# Shaping a minibinder against a Streptomyces enzyme

The surface this binder covers is the exposed edge of a beta strand, together with a neighbouring helix, nearby loops and the tail of the chain. It belongs to 4-hydroxy-3-methylbut-2-en-1-yl diphosphate synthase from Streptomyces, possibly to just one domain of it.

Target sequence: MDVYKLAEEVTAGLTGMEVPLRVAVMGCVVNGPGEAREADLGVASGNGKGQIFVKGEVIKTVPESKIVETLIEEAMKLAEQMEADGVASGEPATGTPTVTVS

The starting binder, 84 residues long: GPPSTYRQIIIIPVPADPKNPEPSPEAYRPLYLDIEHDRKTGIARIRVFLQEGKTVRLLADRRMRANSPEMRRFLRRAIRRYLQ

Computed backbone of the complex, before any changes:
């Protein structure tokens, strides 16, 4: 699955959830630091599979057909944790991106 | 109670050269979809940023009905336009 098709599917699935999240979508596994790997949730797609990241750690590898479903499930767990911790700020758990607009 | 607004940020770090992805951050042009939903009005504010090196450009700043067909079309077009 190419990265822009993956990004479209992930975006559509997550925007309907009303959960504050910072989510990264990568078209391949990238070994490097970056804001994408520090997101609350992320996916790297390759070889017919997706590696699902939570806070920079791969927690599972799923078939491409299960990527969106799995991301939604993990997003719900993060939302439940945020409510259990008494944090209902409307902001992603890892905060806003460090991107500076010029 | 749940907050009246919530924010979702989708980061798409696409290699600057998609045929030869590099493992370093400077080899990527992250596209940011910054979506702020207002539950009271049902309106989402969508800002699209493109990062090229240390420079970030604001490509769009739009308001539309949250989770609407218009919002889905806008996000899809932004992804396709700026990721090739």
């Amino acid at each position: 699955m190419d990265v822009y098709k993956l990004a479209e599917e992930v975006t559509a699935g997550l925007t309907g959830m009303e959960v504050p999240l910072r989510v990264a979508v990568m078209g391949c596994v990238v070994n490097g630091p970056g804001e994408a790997r520090e997101a609350d949730l992320g996916v790297a797609s390759g070889n017919g599979k997706g590696q699902i990241f939570v806070k920079g750690e791969v927690i599972k590898t799923v078939p491409e057909s299960k990527i969106v479903e799995t991301l939604i499930e993990e997003a719900m767990k993060l939302a439940e944790q945020m409510e259990a911790d008494g944090v209902a700020s409307g902001e992603p758990a890892t905060g806003t991106p460090t991107v500076t607009v010029s | 109670g749940p907050p009246s607004t919530y924010r979702q940020i989708i980061i798409i770090p696409v290699p600057a050269d998609p045929k030869n992805p590099e493992p370093s951050p400077e080899a990527y042009r992250p596209l940011y979809l910054d979506i702020e939903h207002d539950r009271k009005t049902g309106i989402a504010r969508i800002r699209v940023f493109l990062q090229e090196g240390k420079t970030v450009r604001l490509l769009a700043d739009r308001r539309m009905r949250a989770n609407s067909p218009e919002m889905r079309r806008f996000l899809r077009r932004a992804i396709r336009r700026y990721l090739q």

Every structure and binding effect described here is computed, not measured.

The binder's first strand pairs with the target's L21, V23 and V25 through backbone hydrogen bonds, while its helix rests against the target's Y4, A7, E8, T11 and T15. Each variant is made from the running best, initially the starting design, and compared with it. Swaps always refer to binder residues.

## 1. P23G

The binder's P23 sits in a loop and has no lasting contact with the target. The variant scores level with the running best and is set aside. Glycine makes no contact either, so the extra flexibility seems to matter little.

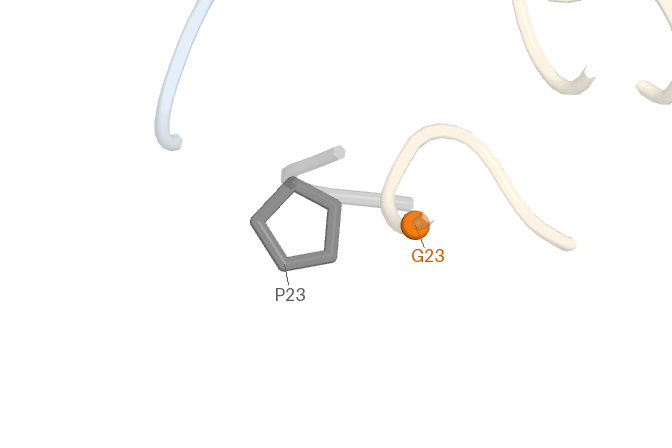
P23G, with the old binder overlaid on the new pose, in close-up colours of gray for old, orange for new and blue for target, though no target residue is near enough to draw. In every panel, a dashed line is a polar contact in that particular model; the text follows the consensus of the predictions, so the two can differ.

## 2. L33N+F49W+V56R+L75H

These strand and helix positions face two regions of the target: L33 grazes T11 and L75 rests on it, while F49 brushes V101 and V56 lies against V99. The predicted effect is neutral, and the swaps are dropped.

N33 and H75 behave like their predecessors. W49 covers the target's V99 and V101, and R56 meets P97 and hydrogen-bonds to the backbone at T98 and T100. Binder I10 gains target V23, but binder Y6 loses P20 and I11 loses R22. Gains and losses may cancel.

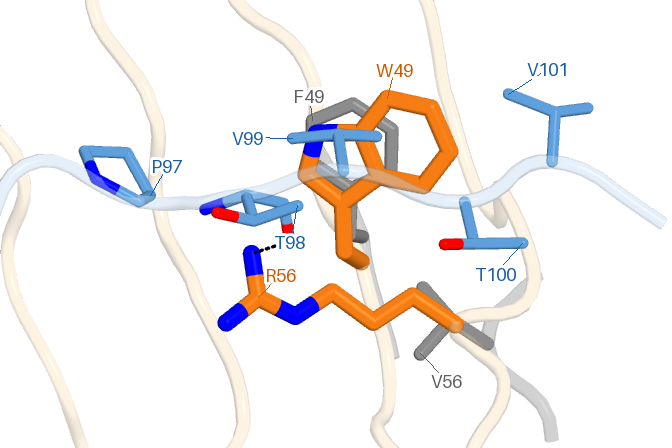
V56R and F49W with the target's P97 through V101.

## 3. A16L

A16 is a binder loop residue with no steady partner on the target. With leucine there, the design scores about the same and is not kept. The larger side chain finds nothing to bury itself against, although binder Q8 adds a hydrogen bond to the backbone of target M17.

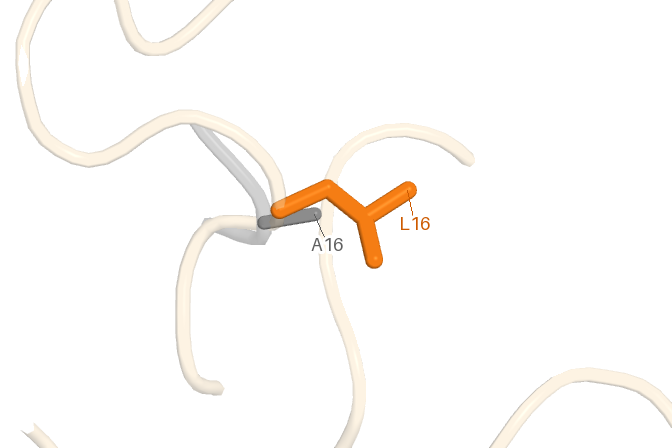
A16L, with no target residue close enough to draw.

## 4. P23A

The binder's contact-free loop proline now becomes alanine. Again the predicted effect is neutral, and proline stays. Alanine also misses the target, and the two swaps together suggest that proline's rigidity is dispensable here.

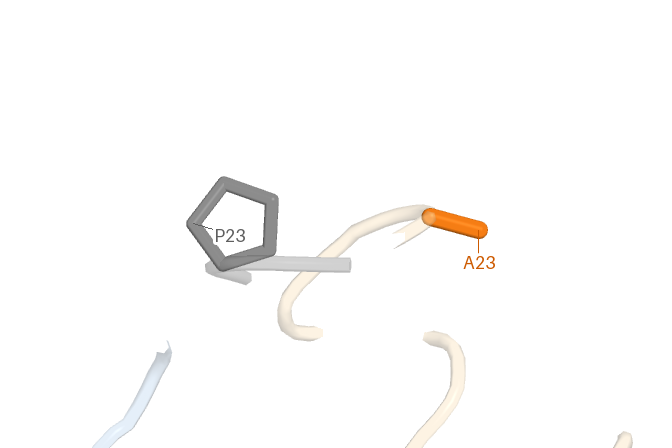
P23A, with the old binder overlaid on the new pose and no target residue in range.

## 5. T5E+Y6T+P23Q+L33Y

In the binder's first strand, T5 skims the target's G90 and Y6 lies against E18, P20 and G90. P23 touches nothing, and L33 only grazes T11. This variant scores far below the running best and is discarded.

No reliable complex is predicted, so new contacts cannot be read. Losing the broad Y6 ring is a plausible cause, but the swaps cannot be separated.

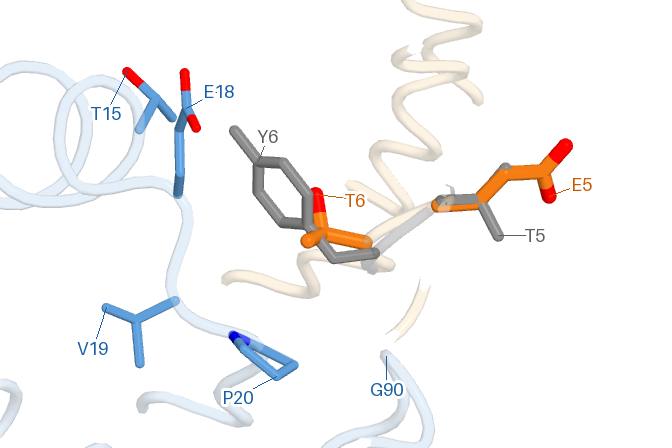
Y6T and T5E overlaid on the earlier pose, with target T15, E18, V19, P20 and G90.

## 6. R76Y

R76, on the binder's helix, leans against the target's E8. The predicted effect of tyrosine is negligible, so arginine remains. The ring keeps the E8 contact, which suggests that this position needs no positive charge; the salt bridge to E8 comes from binder R80.

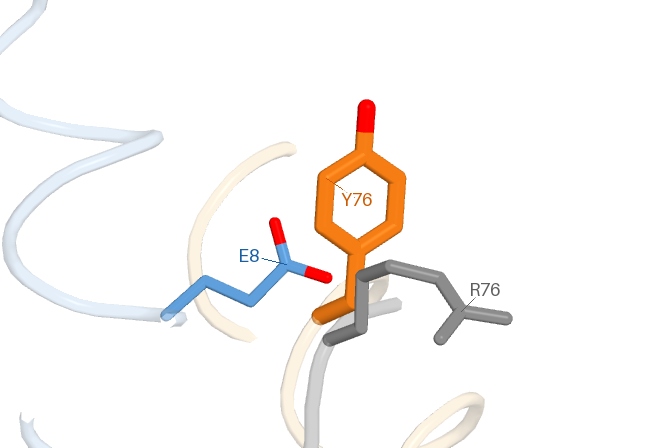
R76Y beside the target's E8.

## 7. M71S

The binder's helix residue M71 touches the target's T15. The variant scores on a par with the running best and is not adopted. Serine, being much shorter, loses the contact, which therefore seems to contribute little.

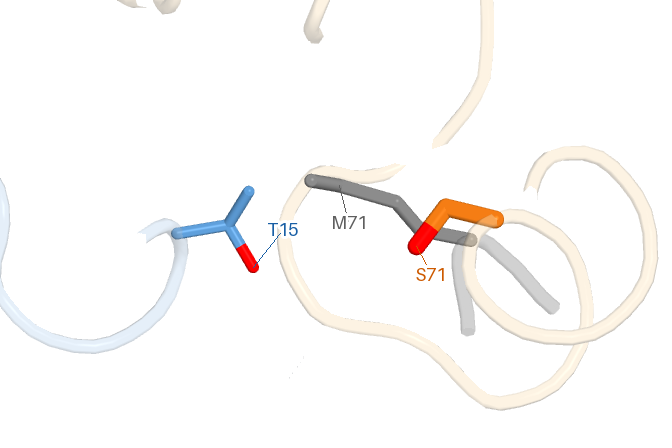
M71S with the target's T15.

## 8. P3I

Near the binder's N-terminus, loop residue P3 nestles against the target's A88, S89 and G90. The predicted effect is negative, and proline is retained. Isoleucine holds none of these contacts steadily, and the binder adopts a different pose. Proline's compact, rigid ring may seat this end of the chain against the small residues opposite.

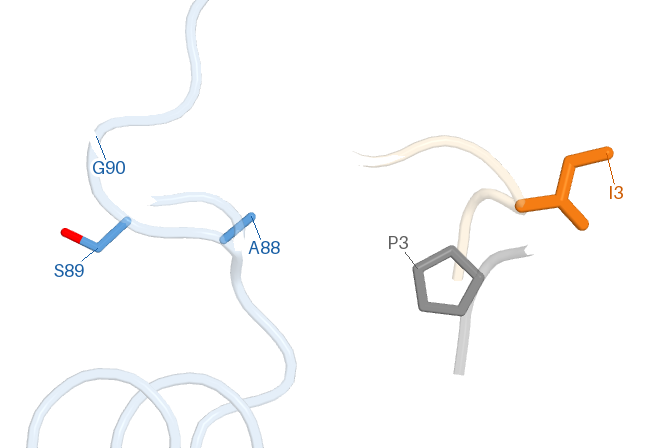
P3I with the target's A88, S89 and G90.

## 9. T5L+R7N+P25Y+V56M

Binder R7, in the first strand, forms backbone hydrogen bonds with the target's L21 and G90, touches T96 and makes a salt bridge with E91. T5 lightly touches target G90, loop residue P25 grazes P33, and V56 rests on V99. The predicted effect is strongly negative, and nothing carries forward.

The modelled binder finds no dependable placement. Asparagine cannot replace arginine's charge or reach, making R7N a suspect, though any of the swaps could contribute.

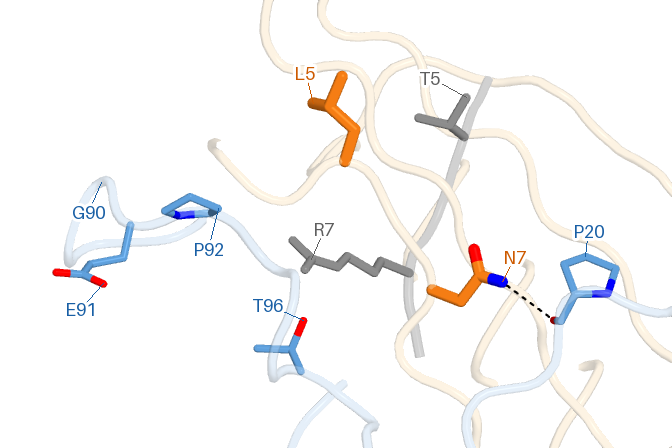
R7N and T5L with target P20, G90, E91, P92 and T96.

## 10. I9A+V14F+R39L+I79A

Binder I9 pairs its backbone with the target's L21 and V23 and contacts R22 and P97, while I79 on the helix covers Y4, A7 and E8. V14 and R39 merely brush target V3 and E18, respectively. The variant falls far below the running best and is rejected.

Its pose is too uncertain to interpret. The alanines remove hydrophobic bulk from both strand and helix, which may weaken the interface or the fold, but no single swap can be blamed.

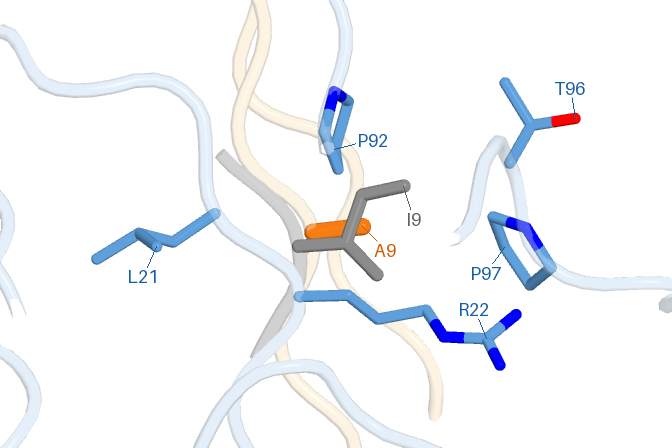
I9A overlaid on the earlier pose, with target L21, R22, P92, T96 and P97.

## 11. I9V+E22G+P30T+F49Y

I9 is the binder strand residue that pairs with target L21 and V23 and touches R22 and P97. E22, in a loop, and P30, in the second strand, have no steady contacts, and F49 just reaches target V101. The predicted effect is positive, and this becomes the running best, with all four swaps carried forward.

V9 keeps the pairing and R22 but releases P97. Y49 lies against the target's V99 and V101, and binder Y28 gains G32. G22 and T30 stay clear of the target, though threonine suits a strand better than proline does. Credit belongs to the group, especially since W49 reached the same valines in variant 2 without a net gain.

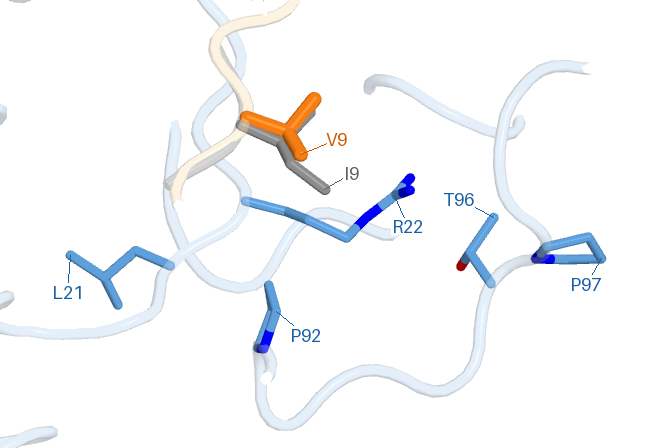
I9V with target L21, R22, P92, T96 and P97.

## 12. V9L

Binder V9 pairs with the target's L21 and V23 and touches R22. Leucine scores below the running best, so valine stays.

L9 keeps those contacts and recovers P97, and binder Q84 gains target Y4, but binder R7 loses its contact and salt bridge with E91. Isoleucine reached P97 with that bridge intact, so shape is a likelier problem than size. Valine and isoleucine both branch next to the backbone, which suits a strand, whereas leucine branches farther out.

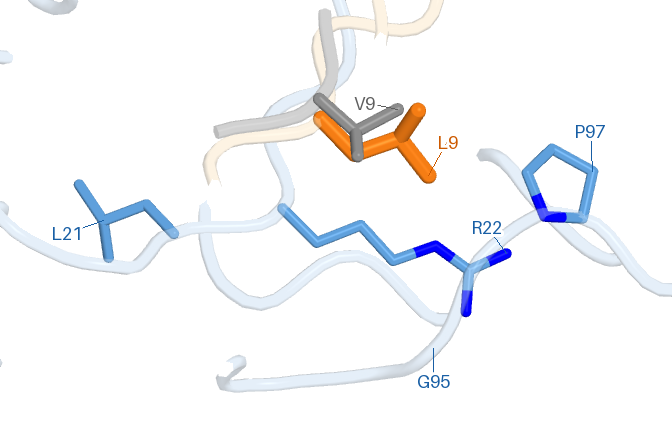
V9L with target L21, R22, G95 and P97.

## 13. P21K

The binder's loop residue P21 has no persistent target contact. The predicted effect is neutral, and the swap is left behind. Lysine does reach the target's C28 and V30, but confining such a flexible side chain may cost as much as the contact returns.

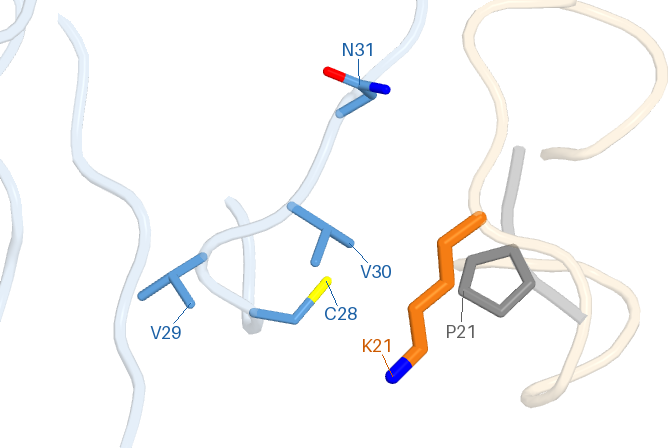
P21K with target C28, V29, V30 and N31.

## 14. Y28F

Y28, in the binder's second strand, lies against the target's G32 and P33. Without its hydroxyl, the design scores much the same, and tyrosine is kept. F28 only grazes target C28 and N31, so neither the hydroxyl nor the exact ring position seems essential.

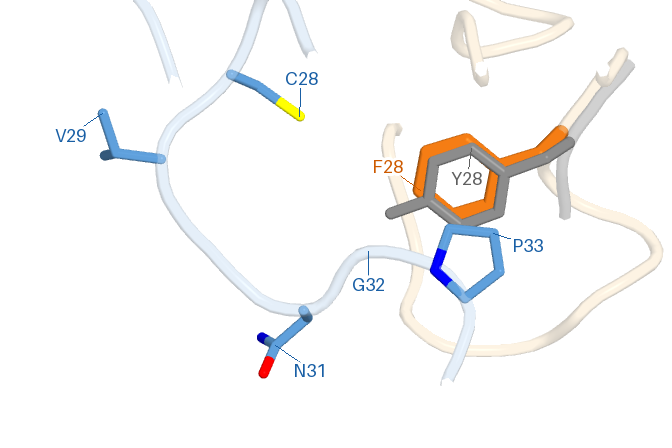
Y28F with target C28, V29, N31, G32 and P33.

## 15. Q51R

Q51, in the binder's third strand, makes no steady contact with the target. The variant scores above the running best and replaces it.

Arginine has no steady contact either. Binder Q84 gains target Y4, but that also happened with the unfavourable V9L, so the contacts do not explain the result. Long-range attraction to this acidic target is one possibility.

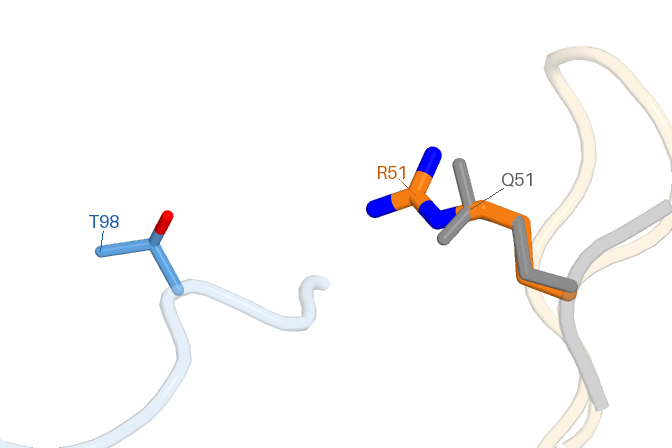
Q51R with the target's T98.

## 16. Y28E

In the running best, binder Y28 touches the target's G32 and P33 and hydrogen-bonds to the backbone of N31. Here the predicted effect is negative, and tyrosine stays.

Glutamate makes no lasting contact, although binder Q8 gains target T15. Because phenylalanine was tolerated with only light contact, the likely cost is losing the aromatic ring or bringing negative charge near an acidic target.

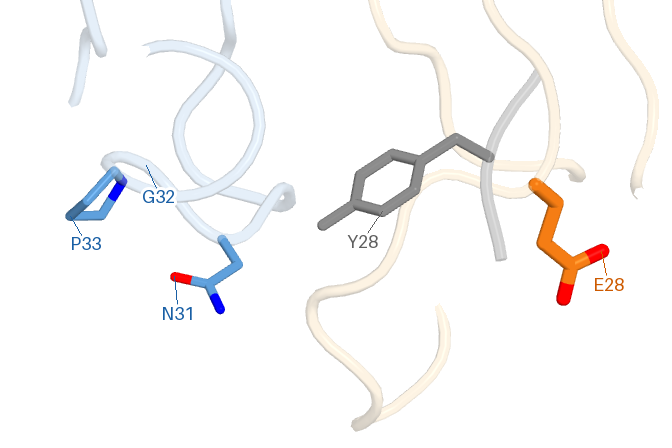
Y28E with target N31, G32 and P33.

## 17. T5S

Binder T5, at the start of the first strand, only skims the target's G90. Serine scores level with the running best and is not taken up. It skims G90 too, so threonine's methyl appears unimportant. Binder Y28 loses its hydrogen bond to target N31 at no evident cost.

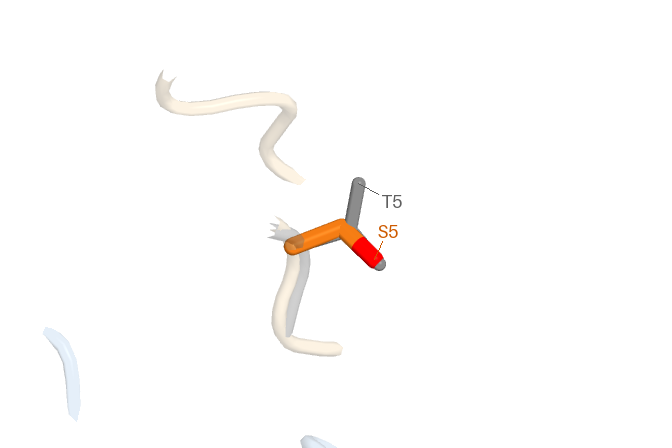
T5S, with no target residue near enough to draw.

## 18. Q84E

The binder's terminal Q84 rests against the target's Y4. The predicted effect is neutral, leaving glutamine in place. Glutamate, of nearly the same shape, keeps the contact, so charge seems to matter little here.

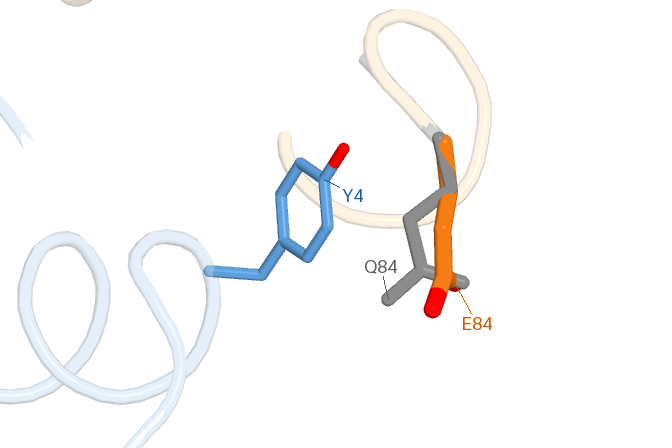
Q84E beside the target's Y4.

## What this target wants from a binder

The overall best is variant 15, carrying I9V+E22G+P30T+F49Y+Q51R. It scores far above the starting design, and its interface is predicted with confidence.

Final sequence: GPPSTYRQVIIIPVPADPKNPGPSPEAYRTLYLDIEHDRKTGIARIRVYLREGKTVRLLADRRMRANSPEMRRFLRRAIRRYLQ

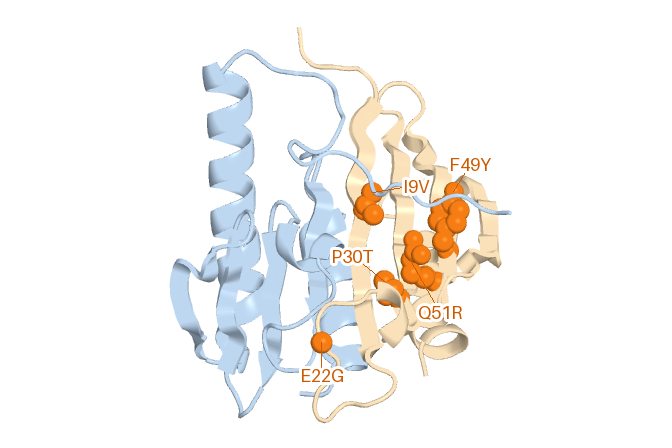
The final complex, with the target pale blue, the binder pale orange and side chains that differ from the start as orange spheres.

The predictions favor a strand whose positions 7, 9 and 11 pair with the target's L21, V23 and V25. Position 9 suits a beta-branched side chain, with valine in the best design. Nearby, they favor proline at 3 against the target's A88 to G90. Binder Y6 against P20 and R7 bridging to E91 also look worth preserving, though they were changed only in groups.

Around that strand, the best model places an aromatic ring at 28 by the target's G32 and P33, binder Y32, Y49, V56 and L58 along the target's tail, and hydrophobic L75, I79 and L83 against its helix. Arginine is favored at 51, for unclear reasons. Positions 16, 21, 23, 71, 76 and 84 tolerate the single swaps tried.

The predictions argue against isoleucine at 3, leucine at 9 and glutamate at 28, and counsel caution with combinations that shrink the main strand and helix contacts. Extra contacts alone do not reliably improve predicted binding.